Side-chain replacements in a minibinder against a bacterial glycosyltransferase

An exposed strand edge beside a partly hydrophobic helix poses a double chemical problem: a binder must satisfy backbone hydrogen-bonding groups while also fitting a mixture of nonpolar and charged side chains. The site studied here, on a glycosyltransferase family 1 protein from Hyphomicrobiales, was of this kind. All structures and binding effects described below were computed, and none was measured.

The target sequence was: MAGASELNWPGRGRFCRLNIAVGLDAYAGNDDRDIDILFFGGFSRHHQRRREILDTVARLGGRFRVVFHLDNSRYTRLAETPLGWFGPLAAVRRPTSIRRVAKPPVFGREMYAQLSRAKIVINAAIDMAGGDRGNMRCFEAMGAGALLLTDAGNYPPGMVDGRTMSVYADAKVAVGLIEQSLSDGSWRNIAAESHSMIRSEYSKETQMAKFLAFV

The starting binder, of 66 residues, was: GHEEMVEMLKFMVKIAESKGFGLYINTPQGSVVLEDVLKLAEDSPHVIVNVVGLENSPAFVKFMEQ

Modelled complex:
């Protein structure tokens, strides 16, 4: 469901759609990125598809610099102390691979600082999203100049597999795309195309111009 | 900056109110402007907000972990 406002706004015939793509301010080129694979989001037992993808990617942490900024609930923190080796807390404990690359969540300017340091930003929808895509992580990753590696779905105009993003069908494909793009440097080309697309189609200046033309 | 974006959005809202159309605003859950955008939506029926990344919000993640 949409947030507090709905697309079927009654009594109003037309509306102007705006995307606030703030990642452009974080863009500093491709050359000084020290994080190979970055993720922001939740990691819980209710996100089975996300868990499989992230666990598999996290295992690359021995070969690549992997950073996952994950929510870390009170129960998860307790389960990951020595107390969590015993009793019912063992079931809440995140896999060792995930724990090795996990960091506390970040927001705002710190989040954009992380995005500007990343070569690849992985996105994985939760089951509740269905086929819908285009969360702001997609815009922010591309705006900041990272390669968006994401699952299949219905993406906004300009987000095209093989040109402005990379789409995986499963964890094995995701790993293969990561390995290939980091090895041959091709992540740079897709990242640059996506940044150029965001700048031309989704910037603050372009959104204002679209708004003024709509008026 | 943050303040400039908020002032730009307020300007757009006033025009939308004057001209009688809606503004559908996508904003990320972690955006520094999120609270300001939500307040604009509370203050004006012309503002429709989609908080992109609800599945990533701390509150939403905790709900899903229950």
């Amino acid at each position: 469901m949409a947030g507090a406002s709905e697309l079927n706004w009654p009594g109003r015939g037309r509306f102007c759609r705006l995307n606030i793509a703030v990642g452009l301010d974080a863009y500093a080129g491709n050359d000084d990125r020290d994080i190979d694979i970055l993720f922001f989001g939740g990691f819980s037992r209710h996100h089975q598809r996300r868990r499989e993808i992230l666990d598999t990617v996290a295992r690359l942490g021995g070969r690549f610099r992997v950073v996952f900024h994950l929510d870390n609930s009170r129960y998860t923190r307790l389960a990951e102390t020595p107390l969590g080796w015993f009793g019912p807390l063992a079931a809440v404990r995140r896999p060792t691979s995930i724990r090795r690359v996990a960091k506390p969540p970040v927001f705002g300017r710190e989040m954009y600082a992380q995005l500007s340091r990343a070569k690849i930003v992985i996105n994985a929808a939760i089951d509740m999203a269905g086929g819908d895509r285009g969360n702001m992580r997609c815009f922010e990753a591309m705006g900041a100049g990272a390669l968006l590696l994401t699952d299949a779905g219905n993406y906004p105009p300009g987000m095209v597999d093989g040109r402005t993003m990379s789409v995986y069908a499963d964890a094995k494909v995701a790993v293969g795309l990561i390995e290939q793009s980091l090895s041959d440097g091709s992540w740079r080309n897709i990242a640059a195309e996506s940044h150029s697309m965001i700048r031309s189609e989704y910037s603050k200046e372009t959104q204002m111009a679209k708004f003024l033309a709509f008026v | 900056g943050h303040e400039e974006m908020v002032e730009m959005l307020k300007f757009m809202v006033k025009i939308a109110e004057s001209k009688g159309f809606g503004l559908y605003i996508n904003t990320p859950q972690g955006s520094v402007v999120l609270e300001d955008v939500l307040k604009l939506a509370e203050d004006s029926p012309h503002v429709i907000v989609n908080v992109v990344g609800l599945e990533n919000s701390p509150a939403f993640v905790k709900f899903m972990e229950q």

In the starting model, the binder's first strand paired with the target between Arg14 and Ile20, while its first helix lay against target Lys204, Met208, Phe211 and Val215. Each design was made from, and compared with, the best one so far, called the template.

The first replacement, T27Y, made no appreciable difference to predicted binding. Thr27, in the binder's first strand, had only grazed target Met136, whereas the tyrosine rested against Ile20. The larger side chain was accommodated without evident benefit, and the template was kept.

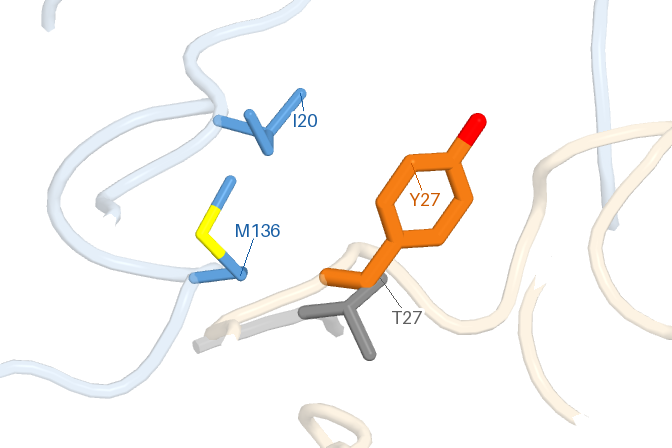
T27Y beside target Ile20 and Met136, with the old side chain in gray, the new one in orange and target residues in blue. Only one of the repeated predictions is pictured each time, with dashes for its possible hydrogen bonds; the description keeps to bonds found in a majority of the models.

The F21D form was predicted to grip the target far less tightly. Phe21, in the loop before the binder's first strand, had nestled among target Arg14, Phe211, Phe214 and Val215; with aspartate, the model found no reliable placement for the binder. A short carboxylate probably could neither cover this largely nonpolar patch nor repay the cost of shedding its water.

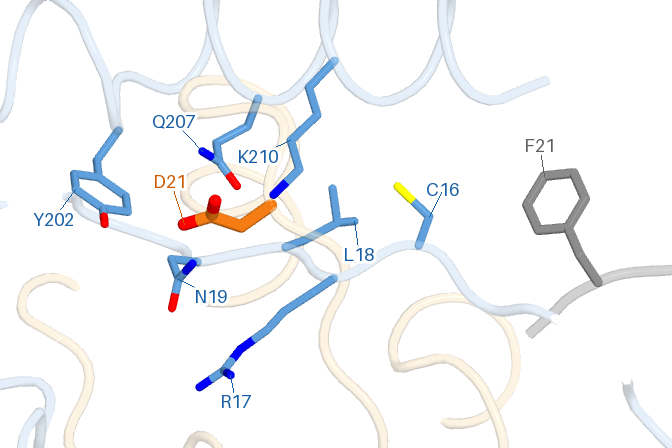
F21D overlaid on the earlier pose, with target residues including Cys16, Arg17 and Leu18.

When L23R was introduced, the computed outcome was a steep decline in binding. Leu23 had reached from the binder's strand to target Phe211, and the arginine variant could not be docked with any certainty. The likely cause was a long, charged side chain in a space suited to a compact hydrocarbon.

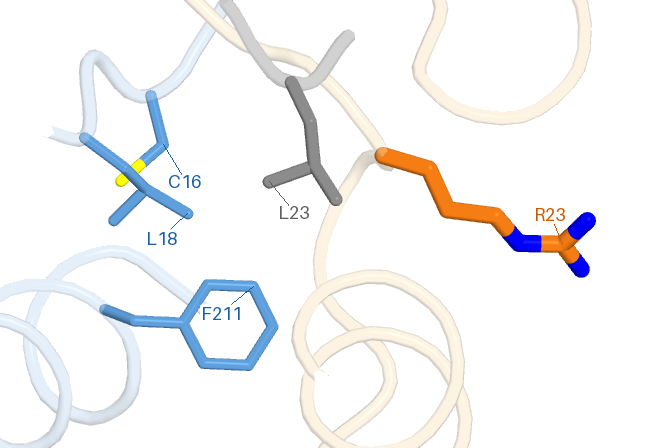
L23R overlaid on the earlier pose, with target Cys16, Leu18 and Phe211.

The modelled affinity of the G22D variant was far lower than the template's. Binder Gly22 had formed backbone hydrogen bonds with target Arg14 and Cys16, and no dependable complex emerged without it. Aspartate retains those backbone groups, so its side chain may have crowded the paired strands or disfavored a conformation open to glycine.

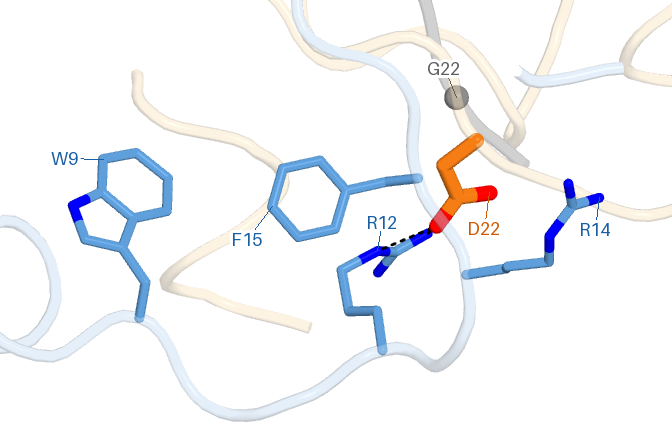
G22D with target Trp9, Arg12, Arg14 and Phe15.

Predicted binding by the Y24E variant surpassed that of the template. Binder Tyr24 had lain against target Phe15 and Arg17, with its backbone bonded to Cys16 and Leu18. Glutamate preserved these contacts and added a salt bridge to Arg17, a plausible source of the gain. The pose also shifted, bringing binder Phe11 to target Met208, binder Leu23 to Cys16, and binder Asn26 into a further hydrogen bond with the Leu18 backbone. This design became the template.

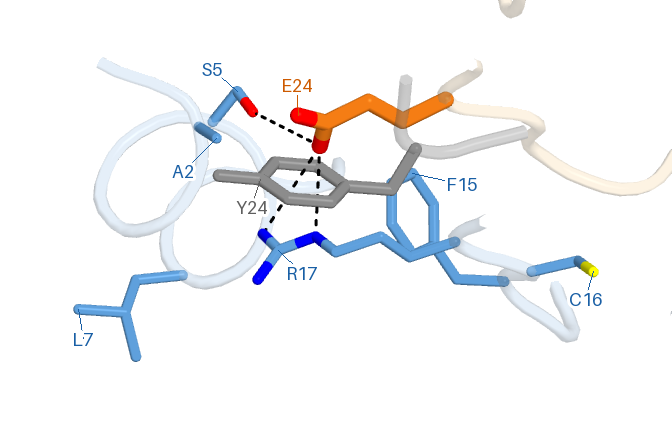
Y24E with target residues including Phe15, Cys16 and Arg17.

With L23F+E24W+H46W in place, the binder was expected to fall far short of the template. Its Leu23 had fitted against target Cys16, Leu18 and Phe211, Glu24 had paired with Arg17, and the loop residue His46 had leaned on Trp9. The variant had no trustworthy pose. Added bulk and the removal of the acid were both possible causes, and could not be separated.

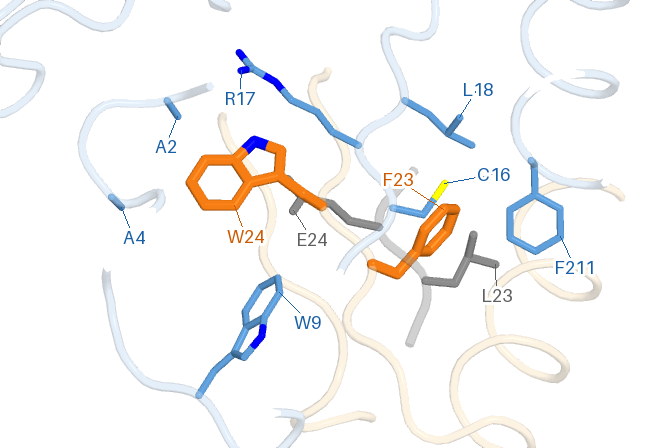
E24W and L23F with target residues including Cys16, Arg17, Leu18 and Phe211.

The combination K19A+L23I+E24R brought a large predicted loss of binding, and its placement was unresolved. Alanine shortened the helical binder residue that had reached target Val215, isoleucine moved the branch point of the side chain facing Phe211, and arginine set a positive charge beside Arg17. Repulsion was a reasonable suspect, although no replacement was tested alone.

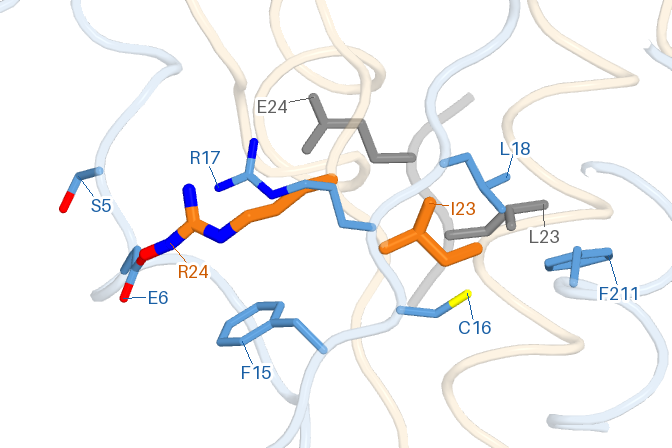
E24R and L23I with target residues including Phe15, Arg17, Leu18 and Phe211.

The S57G form held the target less tightly in the model. Ser57, in a binder loop, had made no persistent target contact, while the glycine just brushed Trp9 in a different pose. These contacts did not explain the decline, and the template stayed unchanged.

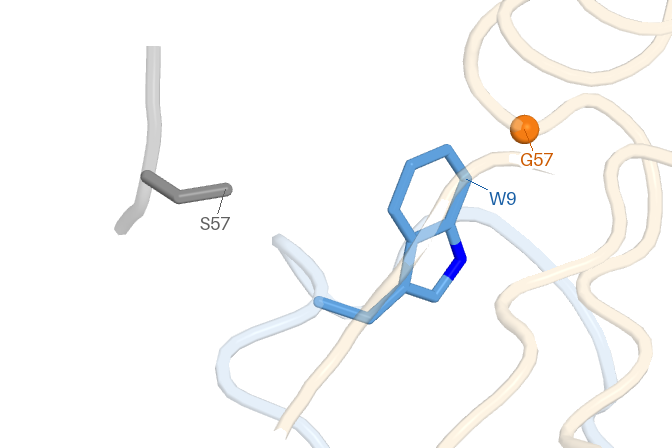
S57G and target Trp9, with the old binder overlaid on the new pose.

Next came L23K+E24S+G53I, for which predicted binding fell sharply and no credible complex was obtained. Lysine put a charge where binder Leu23 had met target Cys16, Leu18 and Phe211, and serine removed the acid facing Arg17. Isoleucine enlarged a loop glycine that had scarcely reached target Gly108. The result echoed L23R, but any of the three could have contributed.

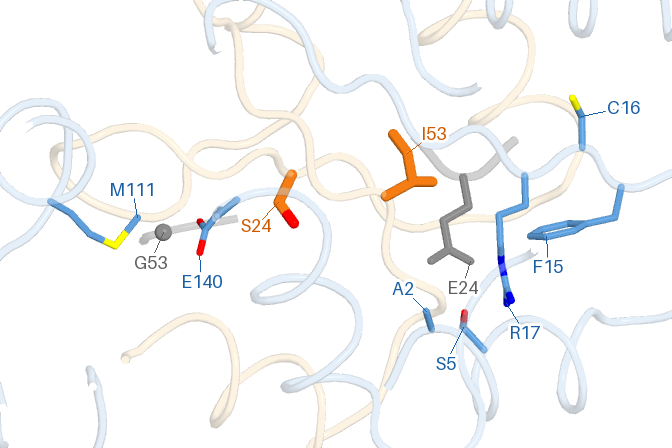
E24S and G53I overlaid on the earlier pose, with target residues including Phe15, Arg17, Met111 and Glu140.

For M5I+E24Y+H46L, computed affinity was lower than the template's. In the binder's helix, Met5 had touched target Ile20 and Val22, whereas isoleucine touched Val22 and Lys204. Leu46 kept the contact with target Trp9. The restored Tyr24 maintained strand pairing but lacked the salt bridge, and binder Asn26 lost its added bond to Leu18. This reversal of Y24E might have accounted for the decline, though the other replacements were not excluded.

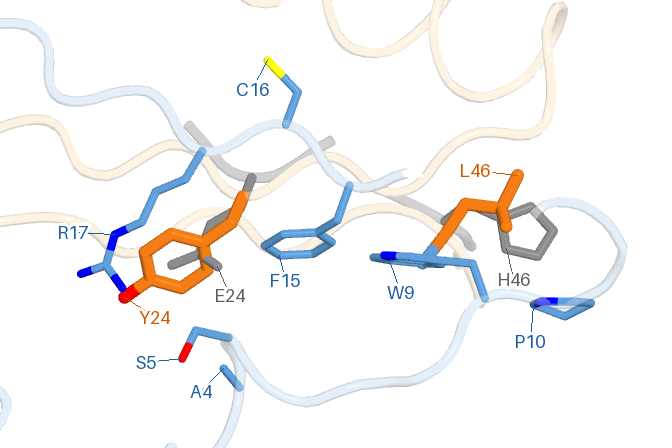
E24Y and H46L with target residues including Trp9, Phe15 and Arg17.

Binding by P28Y+S57G+A59R was predicted to exceed that of the template. Pro28, at the end of the binder's first strand, had contacted target Ala21 and Phe139, with a backbone hydrogen bond to Tyr112. Tyrosine gave up that bond but lay among Asn19, Ala21, Met136 and Phe139, hydrogen-bonded to Asn19, and paired its backbone with Ile20. Unlike proline, it has an amide hydrogen available for extending a sheet. Binder positions 57 and 59 had no lasting target contact before or after, so Tyr28 was the likeliest contributor, though it was not isolated. All three replacements entered the template.

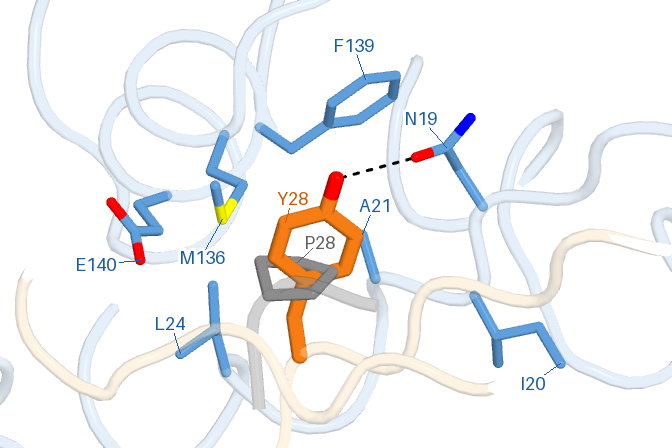
P28Y with target residues including Asn19, Ile20, Ala21, Met136 and Phe139.

Carrying L23N+Q29I+N50G, the binder appeared in the calculations to underperform the template by a wide margin, with no well-defined pose. Its loop residue Gln29 had only skimmed target Tyr112, and Asn50 had made no stable contact. A polar amide at position 23, facing target Leu18 and Phe211, offered one explanation; a glycine weakening the binder's second strand offered another.

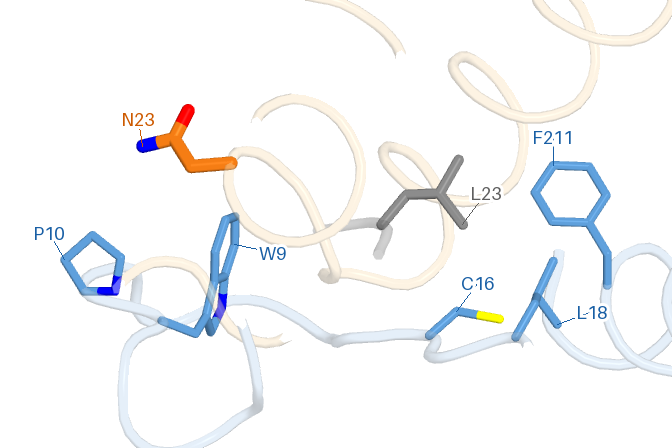
L23N overlaid on the earlier pose, with target residues including Cys16, Leu18 and Phe211.

The single replacement H46R led to a loss in modelled binding. Binder His46 had rested on target Trp9, but arginine found no steady partner. As the pose shifted, binder Ile25 gained target Ile20, while the binder's Ile15, Leu23 and Asn26 lost their contact with Val215, contact with Cys16 and added bond to Leu18, respectively. The compact ring may have helped to position the whole interface.

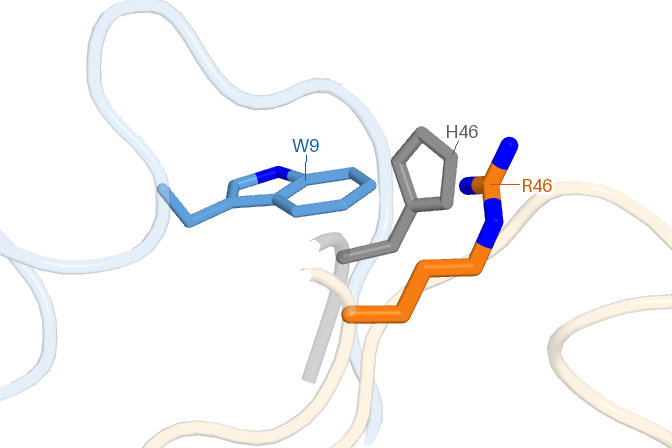
H46R and target Trp9, with the old binder overlaid on the new pose.

The M8R form was expected to bind far more weakly. Met8, in the binder's first helix, had lain against target Lys204 and Met208, and the variant could not be placed reliably. Arginine presumably brought like charges together while spoiling a nonpolar contact.

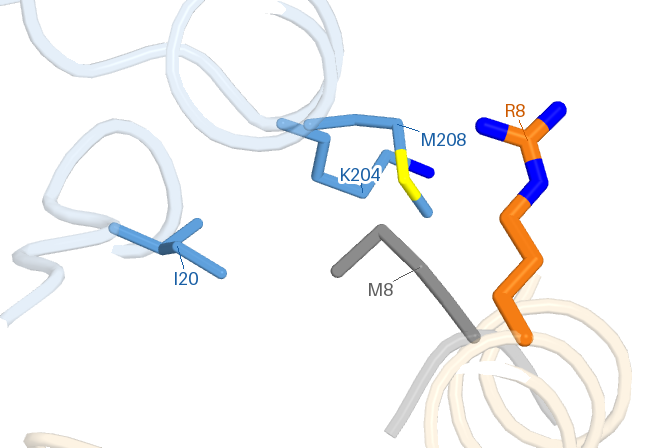
M8R overlaid on the earlier pose, with target Ile20, Lys204 and Met208.

The replacements F21M+V52A+M64Q produced a marked decline in predicted binding and left the pose uncertain. Methionine replaced the binder ring that had met target Phe211 and Phe214, and alanine trimmed a strand residue that had touched Met136 and Glu140. Binder Met64 had no regular target contact. Together with F21D, this suggested that hydrophobicity alone might not suffice at position 21, although the accompanying replacements left that unproven.

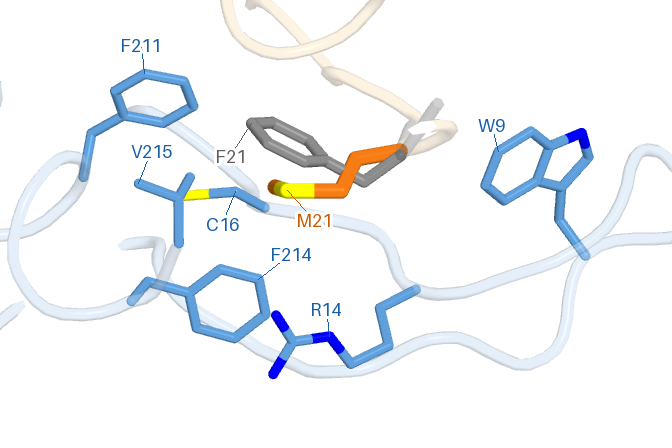
F21M with target residues including Arg14, Phe211, Phe214 and Val215.

The V6I+Q29E+P58K variant had a higher predicted affinity than the template. Where binder Gln29 had hardly reached target Tyr112, glutamate lay against Asn135 and formed a backbone hydrogen bond with Met136. Position 6 remained without a steady target contact, and Lys58 gained only a glancing one with Ala2. In the shifted pose, binder Leu9 and Ile25 met target Ile20, and binder Gly30 bonded through its backbone to Arg137. The binder's Met12, Leu23 and Glu24 lost their side-chain contacts with Leu18, Cys16 and Phe15, respectively. The gain could not be assigned to one replacement, and all three were retained.

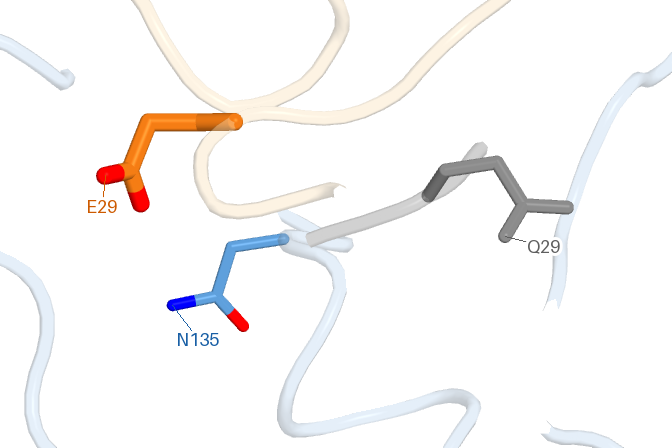
Q29E and target Asn135, with the old binder overlaid on the new pose.

This last design was the best overall, with a confidently modelled interface and far better predicted binding than the start. It carried V6I+Y24E+P28Y+Q29E+S57G+P58K+A59R, and its sequence was: GHEEMIEMLKFMVKIAESKGFGLEINTYEGSVVLEDVLKLAEDSPHVIVNVVGLENGKRFVKFMEQ

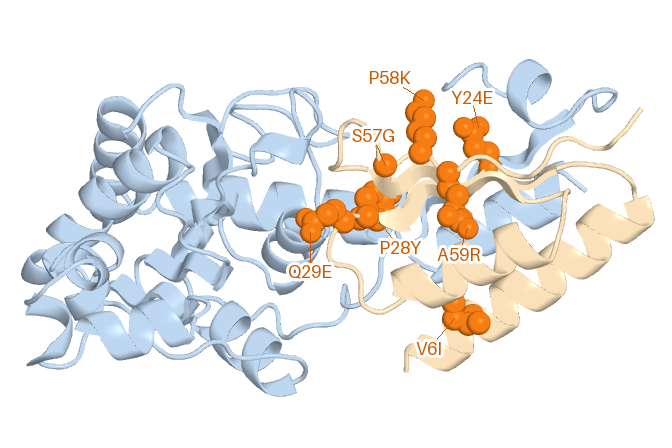
The final complex, with the target in pale blue, the binder in pale orange and side chains differing from the start as orange spheres.

Taken together, the predictions favored a binder strand paired with the target through Gly22, Glu24 and Asn26, flanked by nonpolar side chains. These included binder Phe21 and Leu23 against target Phe211 and its neighbors, and Met8 against Met208, with helical Met5, Met12 and Ile15 completing that face. An acid was preferred to tyrosine at binder position 24, beside target Arg17, although the final model showed contact there without the salt bridge. Histidine was preferred to arginine at position 46, against target Trp9. With less certain individual credit, the models also favored binder Tyr28 near target Met136 and Phe139, and Glu29 beside Asn135. They argued most clearly against arginine at binder positions 8 and 23, and against aspartate in place of Phe21 or Gly22.